The target is a protein from Bacteroidota that contains a response regulator receiver domain, and the sequence used here may be only one domain of it.

Target sequence: MKRKLNSILLVDDDPDDNFYHQIVINKMNMVNQIDIAANGIEALAYLKKEECVAPDIIFLDLNMPKMNGWEFLEEYKHLGISVKAKVLIVILTTSANPDDIKRAKEIEDVTGFETKPLTKELLREILEQHFQDYL

Starting antibody Fv: VH: EVQLVESGGGLVQPGGSLRLSCAASGFTDDDYFFHWVRQAPGKGLEWVASIYDDLGEIYYADSVKGRFTISADTSKNTAYLQMNSLRAEDTAVYYCAREDFDLYSSPFAYWGQGTLVTVSS VL: DIQMTQSPSSLSASVGDRVTITCRASQSIRNRLAWYQQKPGKAPKLLIYSASTLQSGVPSRFSGSRSGTDFTLTISSLQPEDFATYYCQQVYDPYLFTFGQGTKVEIK

Folding the sequences together gives this model.
Amino acid sequence: MKRKLNSILLVDDDPDDNFYHQIVINKMNMVNQIDIAANGIEALAYLKKEECVAPDIIFLDLNMPKMNGWEFLEEYKHLGISVKAKVLIVILTTSANPDDIKRAKEIEDVTGFETKPLTKELLREILEQHFQDYL
Amino acid sequence: EVQLVESGGGLVQPGGSLRLSCAASGFTDDDYFFHWVRQAPGKGLEWVASIYDDLGEIYYADSVKGRFTISADTSKNTAYLQMNSLRAEDTAVYYCAREDFDLYSSPFAYWGQGTLVTVSS
Amino acid sequence: DIQMTQSPSSLSASVGDRVTITCRASQSIRNRLAWYQQKPGKAPKLLIYSASTLQSGVPSRFSGSRSGTDFTLTISSLQPEDFATYYCQQVYDPYLFTFGQGTKVEIK
Repeated sequence: MKRKLNSILLVDDDPDDNFYHQIVINKMNMVNQIDIAANGIEALAYLKKEECVAPDIIFLDLNMPKMNGWEFLEEYKHLGISVKAKVLIVILTTSANPDDIKRAKEIEDVTGFETKPLTKELLREILEQHFQDYL
Repeated sequence: EVQLVESGGGLVQPGGSLRLSCAASGFTDDDYFFHWVRQAPGKGLEWVASIYDDLGEIYYADSVKGRFTISADTSKNTAYLQMNSLRAEDTAVYYCAREDFDLYSSPFAYWGQGTLVTVSS
Repeated sequence: DIQMTQSPSSLSASVGDRVTITCRASQSIRNRLAWYQQKPGKAPKLLIYSASTLQSGVPSRFSGSRSGTDFTLTISSLQPEDFATYYCQQVYDPYLFTFGQGTKVEIK
């Protein structure tokens, strides 16, 4: 890559998923930093920090304790343009039912909907579609 | 063929040191993740240490923190376990193990045959 | 720490018997559980991962199941080569792995 992404935020309560996805992302040598939020509340707190540099990509799980992925997206829509203008949100979930896919397509802030696991192939597709200037 | 080969075990007195090696071969990925698991005579399996070299992360069981150091040499596809201040309760067969990430949930799909460490006066 | 409580500690059974070994996690680990077989003087061998998925090359008489935090390894028809000690392992926390204490299966 000519240019690395600044950061990726993994929003997922599952430590095994977070572990696996960090490994796959790091193998691509595509990003300077990976941060983790274990639920929607932590993800919002991360994004609301006064000195936060917005992540380039958020990988968002739907099923989380305290604040699930859908509840996070409802709160996310109220965040300021300085956060939202640069962030791609990709839902990344264990299995996709048709209702969840349809619901995700209706949410303006959501860029993609994918099933776990996050693969090198999927990451390459995201880079090619949304970050060609970095390649 | 995928293979893990441990070496460096032996007899050592309490307070002594040993360095174990785990040489990996036949892996098609370039992951540098290694785990040490030990088994005292007649006892169960106990995880000891892990190195996730691509992540720059190292983890230890509480029973060995401060005494054992795990490291990896990526040019040799080899992990090491430096064991210092050895105690009688460290007597065990030491296995090295690795995940198969094609299996996703990170089970230890690959194991070496083990190397025996005996700590005795 | 996630504790794995395995039962029974040992059992004896005849060839052809159905054998059940259980493992209980002290908290939810979802399906992140592996089962291993270890024969005397040998390294452990992976049998089952993700609670119920059979590793390649493992006989179909082995199966795994989950109910909440309770996990079960079943051997549907015990064979002489199944004499071994069996261990569960949680792989939910990749930074602090824990094993059950083991179940020794003896063939009558």

The site has an acidic stretch that includes D13, D14, D16 and D17, and a helical face bearing the hydrophobic F19, Y20, I23 and V24 alongside Q22, N26 and K27. A neighbouring segment runs from K116 to E121. Target residues carry no prefix, while H: and L: mark the antibody's heavy and light chains, each numbered sequentially.

All structures and binding outcomes here are computer predictions, not measurements. Each variant is compared with the parent, the best design so far.

## Variant 1: CDR-H2 and the light chain

The edits H:D54E, H:L55K, L:R30W and L:V91I together are predicted to diminish binding. In the parent, H:L55 packs against F19, I23 and N26, and L:R30 forms salt bridges with D13 and D14. H:D54 only grazes N26, as L:V91 does D16.

The variant has no reliable pose, so its contacts are unknown. Putting a charge on a hydrophobic patch and removing one beside the aspartates are both plausible costs. The starting design remains the parent.

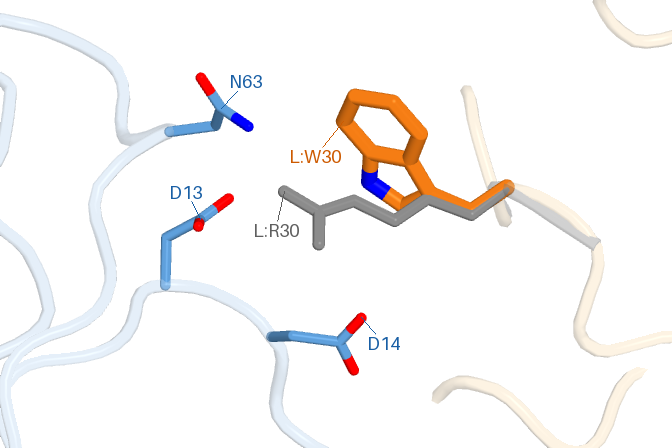
L:R30W near D13, D14 and N63, with the variant laid onto the parent's pose; the old side chain is gray, the new one orange and target residues blue. Each close-up shows one of several predicted models, with close polar atoms joined by dashes; the text counts only contacts that most of the models share.

## Variant 2: heavy position 57

With H:E57F alone, computed binding goes down. The CDR-H2 glutamate has no steady target contact, and the model cannot place the variant with confidence. The contacts therefore leave the loss unexplained, and the edit is dropped.

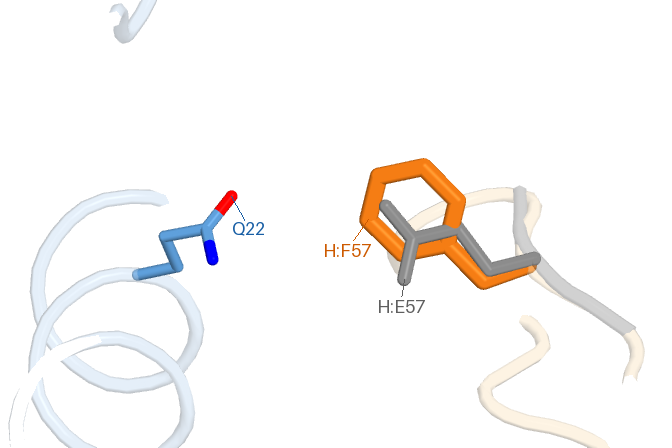
H:E57F near Q22, with the variant laid onto the parent's pose.

## Variant 3: light positions 32 and 91

Pairing L:R32S with L:V91I is predicted to boost binding. In CDR-L1, L:R32 forms salt bridges with D14, D16 and D17. Serine gives these up but hydrogen-bonds to D16 and still packs against it. Position 91, in CDR-L3, only brushes D16 with either side chain.

Arginine's salt bridges are evidently dispensable here, perhaps because its bulky end fits awkwardly, though neither edit can be credited alone. Both are carried forward.

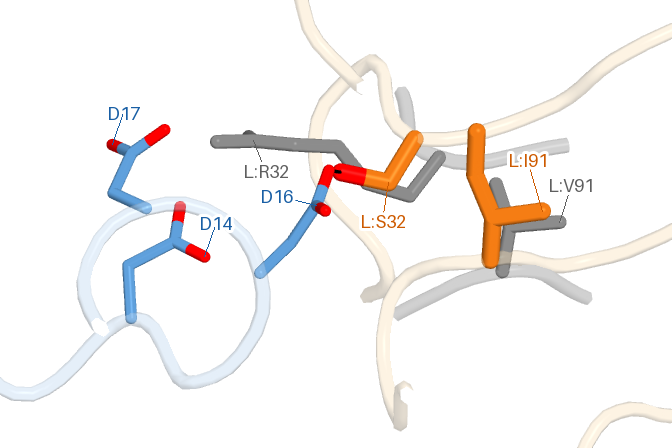
L:R32S and L:V91I with D14, D16 and D17.

## Variant 4: heavy position 52

H:Y52M lowers computed binding. The parent's CDR-H2 tyrosine packs against F19, whereas the methionine variant yields no dependable pose. A flat, rigid ring probably supports this contact better than a flexible chain does, and the tyrosine stays.

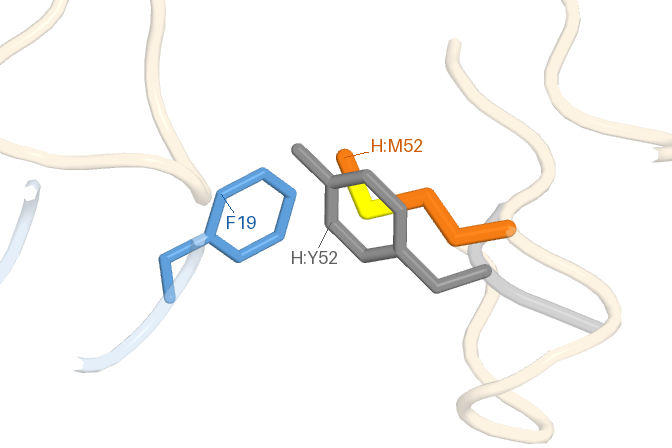
H:Y52M beside F19.

## Variant 5: heavy 33, light 32 and 97

Computed binding goes up with H:F33L, L:S32K and L:F97Y. Leucine keeps the CDR-H1 contact with I23, and L:97 has no steady target contact before or after. L:K32 restores the salt bridges to D14, D16 and D17. Elsewhere, H:Y104 gains packing against D17, while H:S106 gains a hydrogen bond to D16 and packing against F19.

Lysine may supply the charge this acidic patch suits in a slimmer form than arginine, although its contribution is not isolated. This variant becomes the parent.

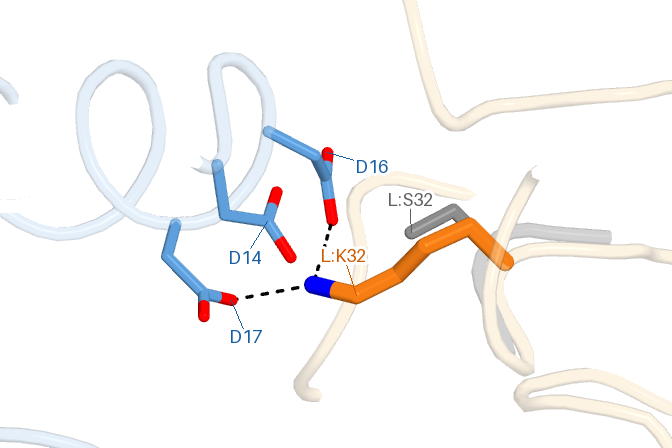
L:S32K with D14, D16 and D17.

## Variant 6: heavy 31, 99 and 104, light 95

Combining H:D31E, H:E99R, H:Y104P and L:Y95T is predicted to diminish binding. In CDR-H3, H:Y104 hydrogen-bonds to D17 and packs against D17, Y20, K116 and P117, whereas proline merely grazes P117. H:31 trades its salt bridge with K27 for packing, and L:95 loses its faint contacts with F19 and Q22.

H:R99 gains a salt bridge to D16, but H:S106 loses its hydrogen bond there. F19 meets H:E57 and H:Y59 in place of H:F101 and H:S106. Losing the broad tyrosine contact is a likely cost, and none of the edits is kept.

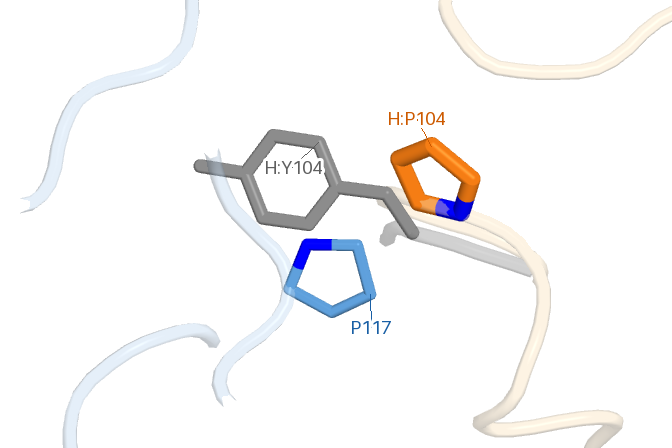
H:Y104P near P117, with the parent laid onto the variant's pose.

## Variant 7: heavy positions 55 and 105

H:L55Y with H:S105R sends computed binding sharply down. In the parent, H:L55 packs against F19 and I23, and H:S105 hydrogen-bonds to D16. No trustworthy pose emerges for the variant. Both replacements are larger and may crowd the interface, even though arginine's charge complements D16. The parent is unchanged.

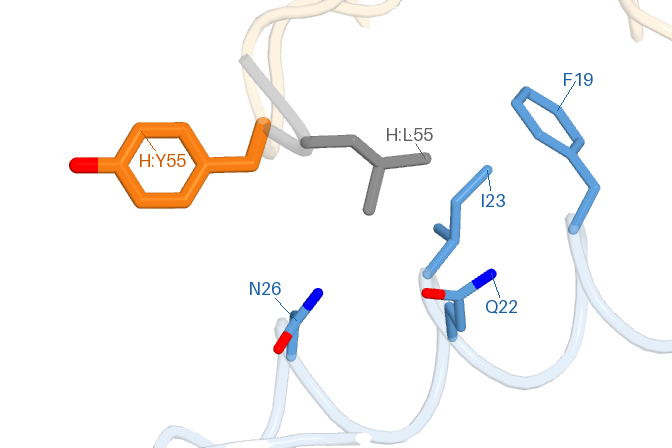
H:L55Y with F19, Q22, I23 and N26.

## Variant 8: heavy 33 and 55, light 92 and 95

The set H:L33R, H:L55R, L:Y92K and L:Y95D is predicted to diminish binding greatly. Both leucines pack against I23 in the parent, and H:L55 also meets F19. L:Y92 lies against D14 and P15 and makes a backbone-to-backbone hydrogen bond with D16, while L:Y95 is peripheral.

The variant's pose is uncertain. Every edit introduces a charge, and burying charges against F19 and I23 would be expected to cost binding. All are discarded.

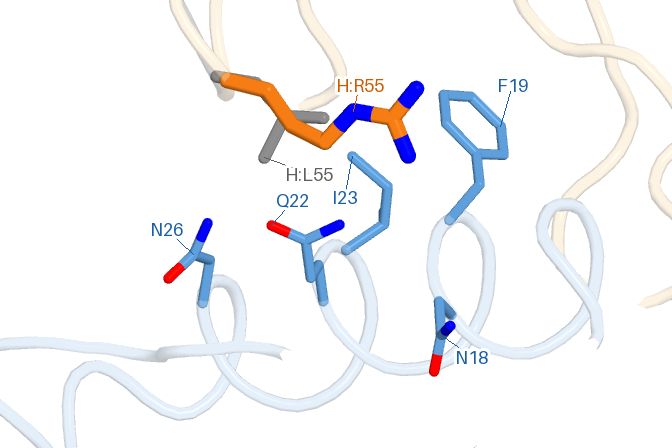
H:L55R near N18, F19, Q22, I23 and N26, with the variant laid onto the parent's pose.

## Variant 9: heavy positions 52 and 101

Computed binding falls steeply with H:Y52F and H:F101Q. The parent's H:Y52 rests on F19, and H:F101 in CDR-H3 covers F19, Y20 and I23. The model finds no convincing arrangement for the variant. Polar glutamine seems a poor match for that hydrophobic surface, though the missing tyrosine hydroxyl may also matter. Neither edit is retained.

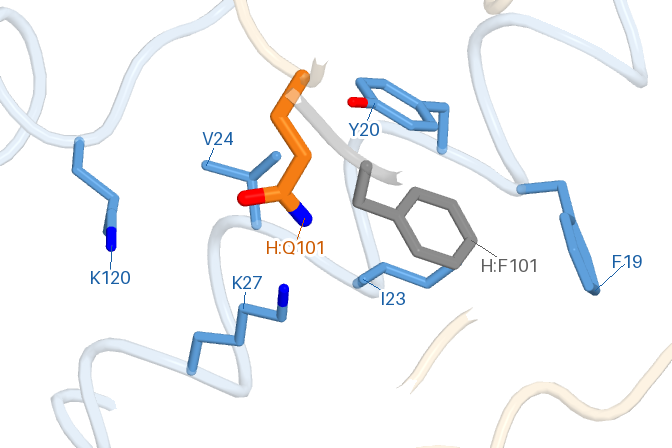
H:F101Q with F19, Y20, I23, V24, K27 and K120.

## Variant 10: heavy positions 105 and 106

Introducing H:S105H and H:S106K causes a large drop in predicted binding. Both CDR-H3 serines hydrogen-bond to D16 in the parent, and H:S106 also packs against F19. With no reliable new pose, the cause is a matter of inference, but as in variant 7, this part of the loop may lack room for large side chains. The serines stay.

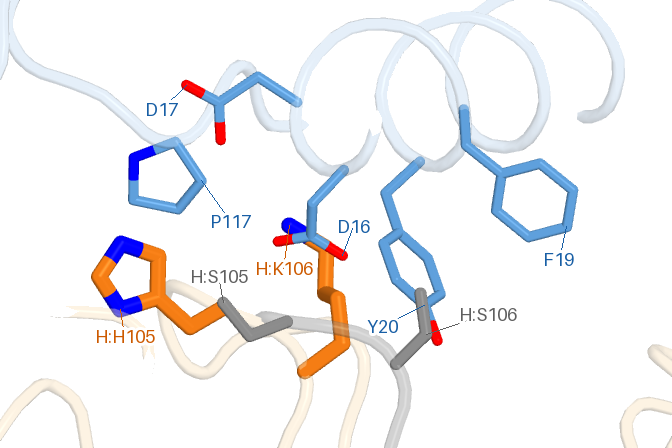
H:S105H and H:S106K with D16, D17, F19, Y20 and P117.

## Variant 11: heavy 57, 101, 105 and 107

Together, H:E57F, H:F101L, H:S105T and H:P107A are predicted to boost binding. H:F57 now packs against F19 and Q22. H:L101 leaves F19 and I23, packs against Y20 and K27, and forms a backbone hydrogen bond to Y20. H:T105 gives up the bond to D16 and just brushes Y20, while H:107 still has no steady contact.

H:Y52 moves from F19 to I23 and hydrogen-bonds to N26. H:L55 exchanges F19 for N26, and H:Y104 loses its bond to D17.

H:E57F lowered computed binding on its own in variant 2, so its value seems to depend on context. The smaller H:L101 may permit a repacking that brings the new ring onto F19. The whole set passes into the parent.

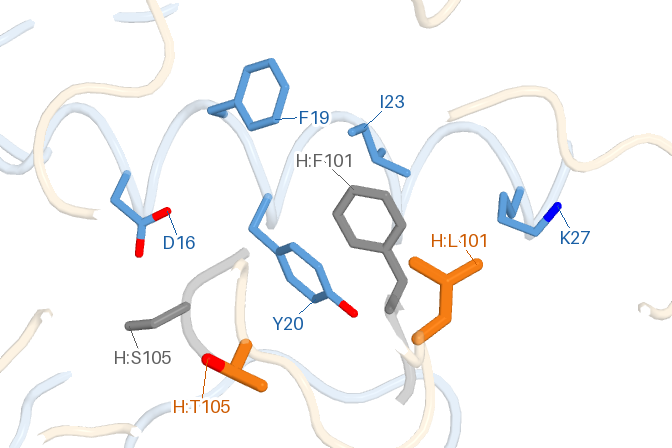
H:F101L and H:S105T with D16, F19, Y20, I23 and K27.

## Variant 12: heavy 33 and light 30

With H:L33M and L:R30Y, computed binding goes far down. Methionine packs against I23 as leucine does. L:Y30 hydrogen-bonds to D13 but loses arginine's salt bridges to D13 and D14 and its packing on D14. H:Y104 also loses a hydrogen bond to E121.

The lost charge pairing is the likelier cause, even though the edit removes a like charge near K116. This reading also fits L:R30W in variant 1. The parent stands.

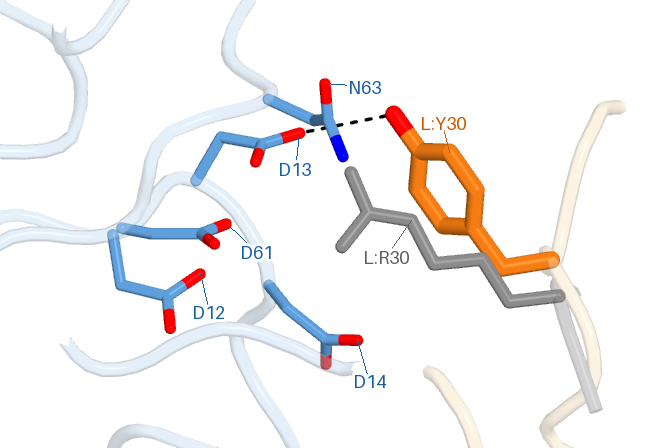
L:R30Y with D12, D13, D14, D61 and N63.

## Variant 13: heavy position 99

The single edit H:E99P is predicted to boost binding. The glutamate only skims Y20, and proline has no steady target contact, so direct contacts do not explain the gain. Proline may stiffen the base of CDR-H3, or it may help to remove a negative charge facing a partly acidic site. The edit is carried forward.

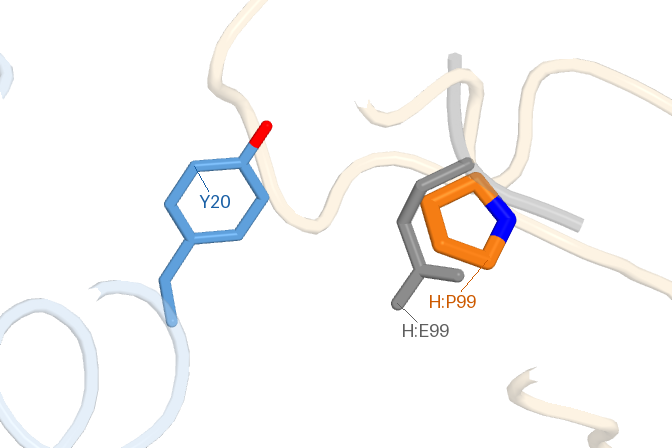
H:E99P near Y20.

## Variant 14: heavy 33 and 105, light 92

H:L33G, H:T105Y and L:Y92N together diminish predicted binding severely. In this parent, H:L33 packs against F19, H:T105 grazes Y20, and L:Y92 covers D14 and P15 while bonding to the D16 backbone.

The variant cannot be placed reliably. Glycine and asparagine probably sacrifice packing, and tyrosine again brings bulk to position 105. These edits are rejected.

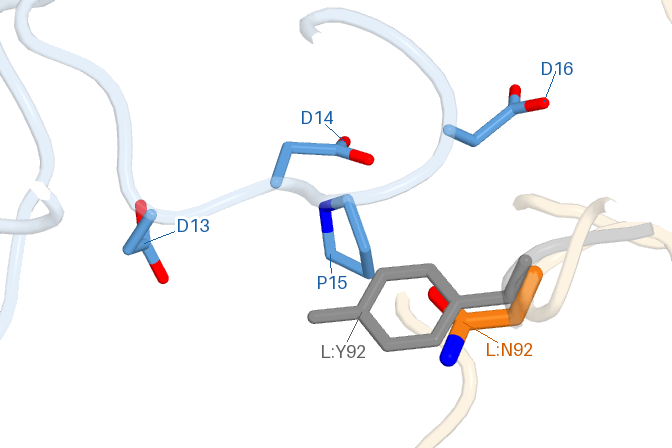
L:Y92N with D13, D14, P15 and D16.

## The resulting design

Variant 13 is the best overall, with a confidently modelled interface and far better predicted binding than the start. It carries H:F33L, H:E57F, H:E99P, H:F101L, H:S105T, H:P107A, L:R32K, L:V91I and L:F97Y.

Final sequence: VH: EVQLVESGGGLVQPGGSLRLSCAASGFTDDDYLFHWVRQAPGKGLEWVASIYDDLGFIYYADSVKGRFTISADTSKNTAYLQMNSLRAEDTAVYYCARPDLDLYTSAFAYWGQGTLVTVSS VL: DIQMTQSPSSLSASVGDRVTITCRASQSIRNKLAWYQQKPGKAPKLLIYSASTLQSGVPSRFSGSRSGTDFTLTISSLQPEDFATYYCQQIYDPYLYTFGQGTKVEIK

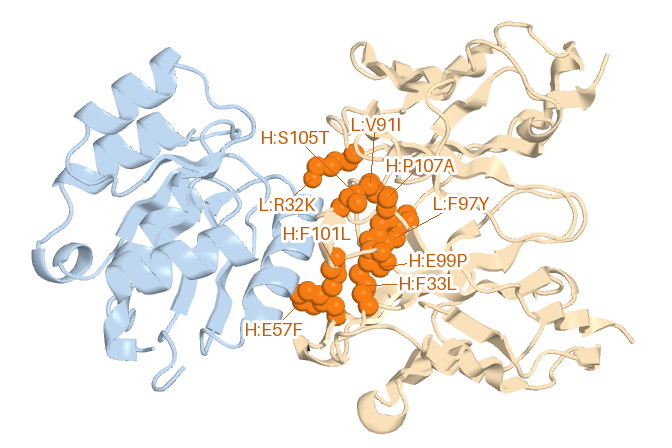
The final complex, with the target pale blue, the binder pale orange and side chains that differ from the start as orange spheres.

Against the acidic stretch, the predictions favor arginine at L:30, lysine at L:32 and a small hydrogen-bonding side chain at H:106. L:Y92 and L:P94 supply packing around P15.

On the helical face, they favor hydrophobic and aromatic residues. H:L33, H:F57 and H:Y59 meet F19, H:Y52 and H:L55 cover I23, and H:L101 lies against Y20. H:Y104 spans Y20, V24 and the segment from P117 to E121. At the rim, H:D29 and H:D102 pair with K27 and K120, and proline at H:99 helps without a steady contact.

The predictions argue against charged or polar replacements on the hydrophobic face, bulky residues at H:105 and H:106, and loss of the L:30 charge or the tyrosines at H:52, H:104 and L:92. Most of these cautions come from combined edits, so they are firmer as a pattern than for any single position.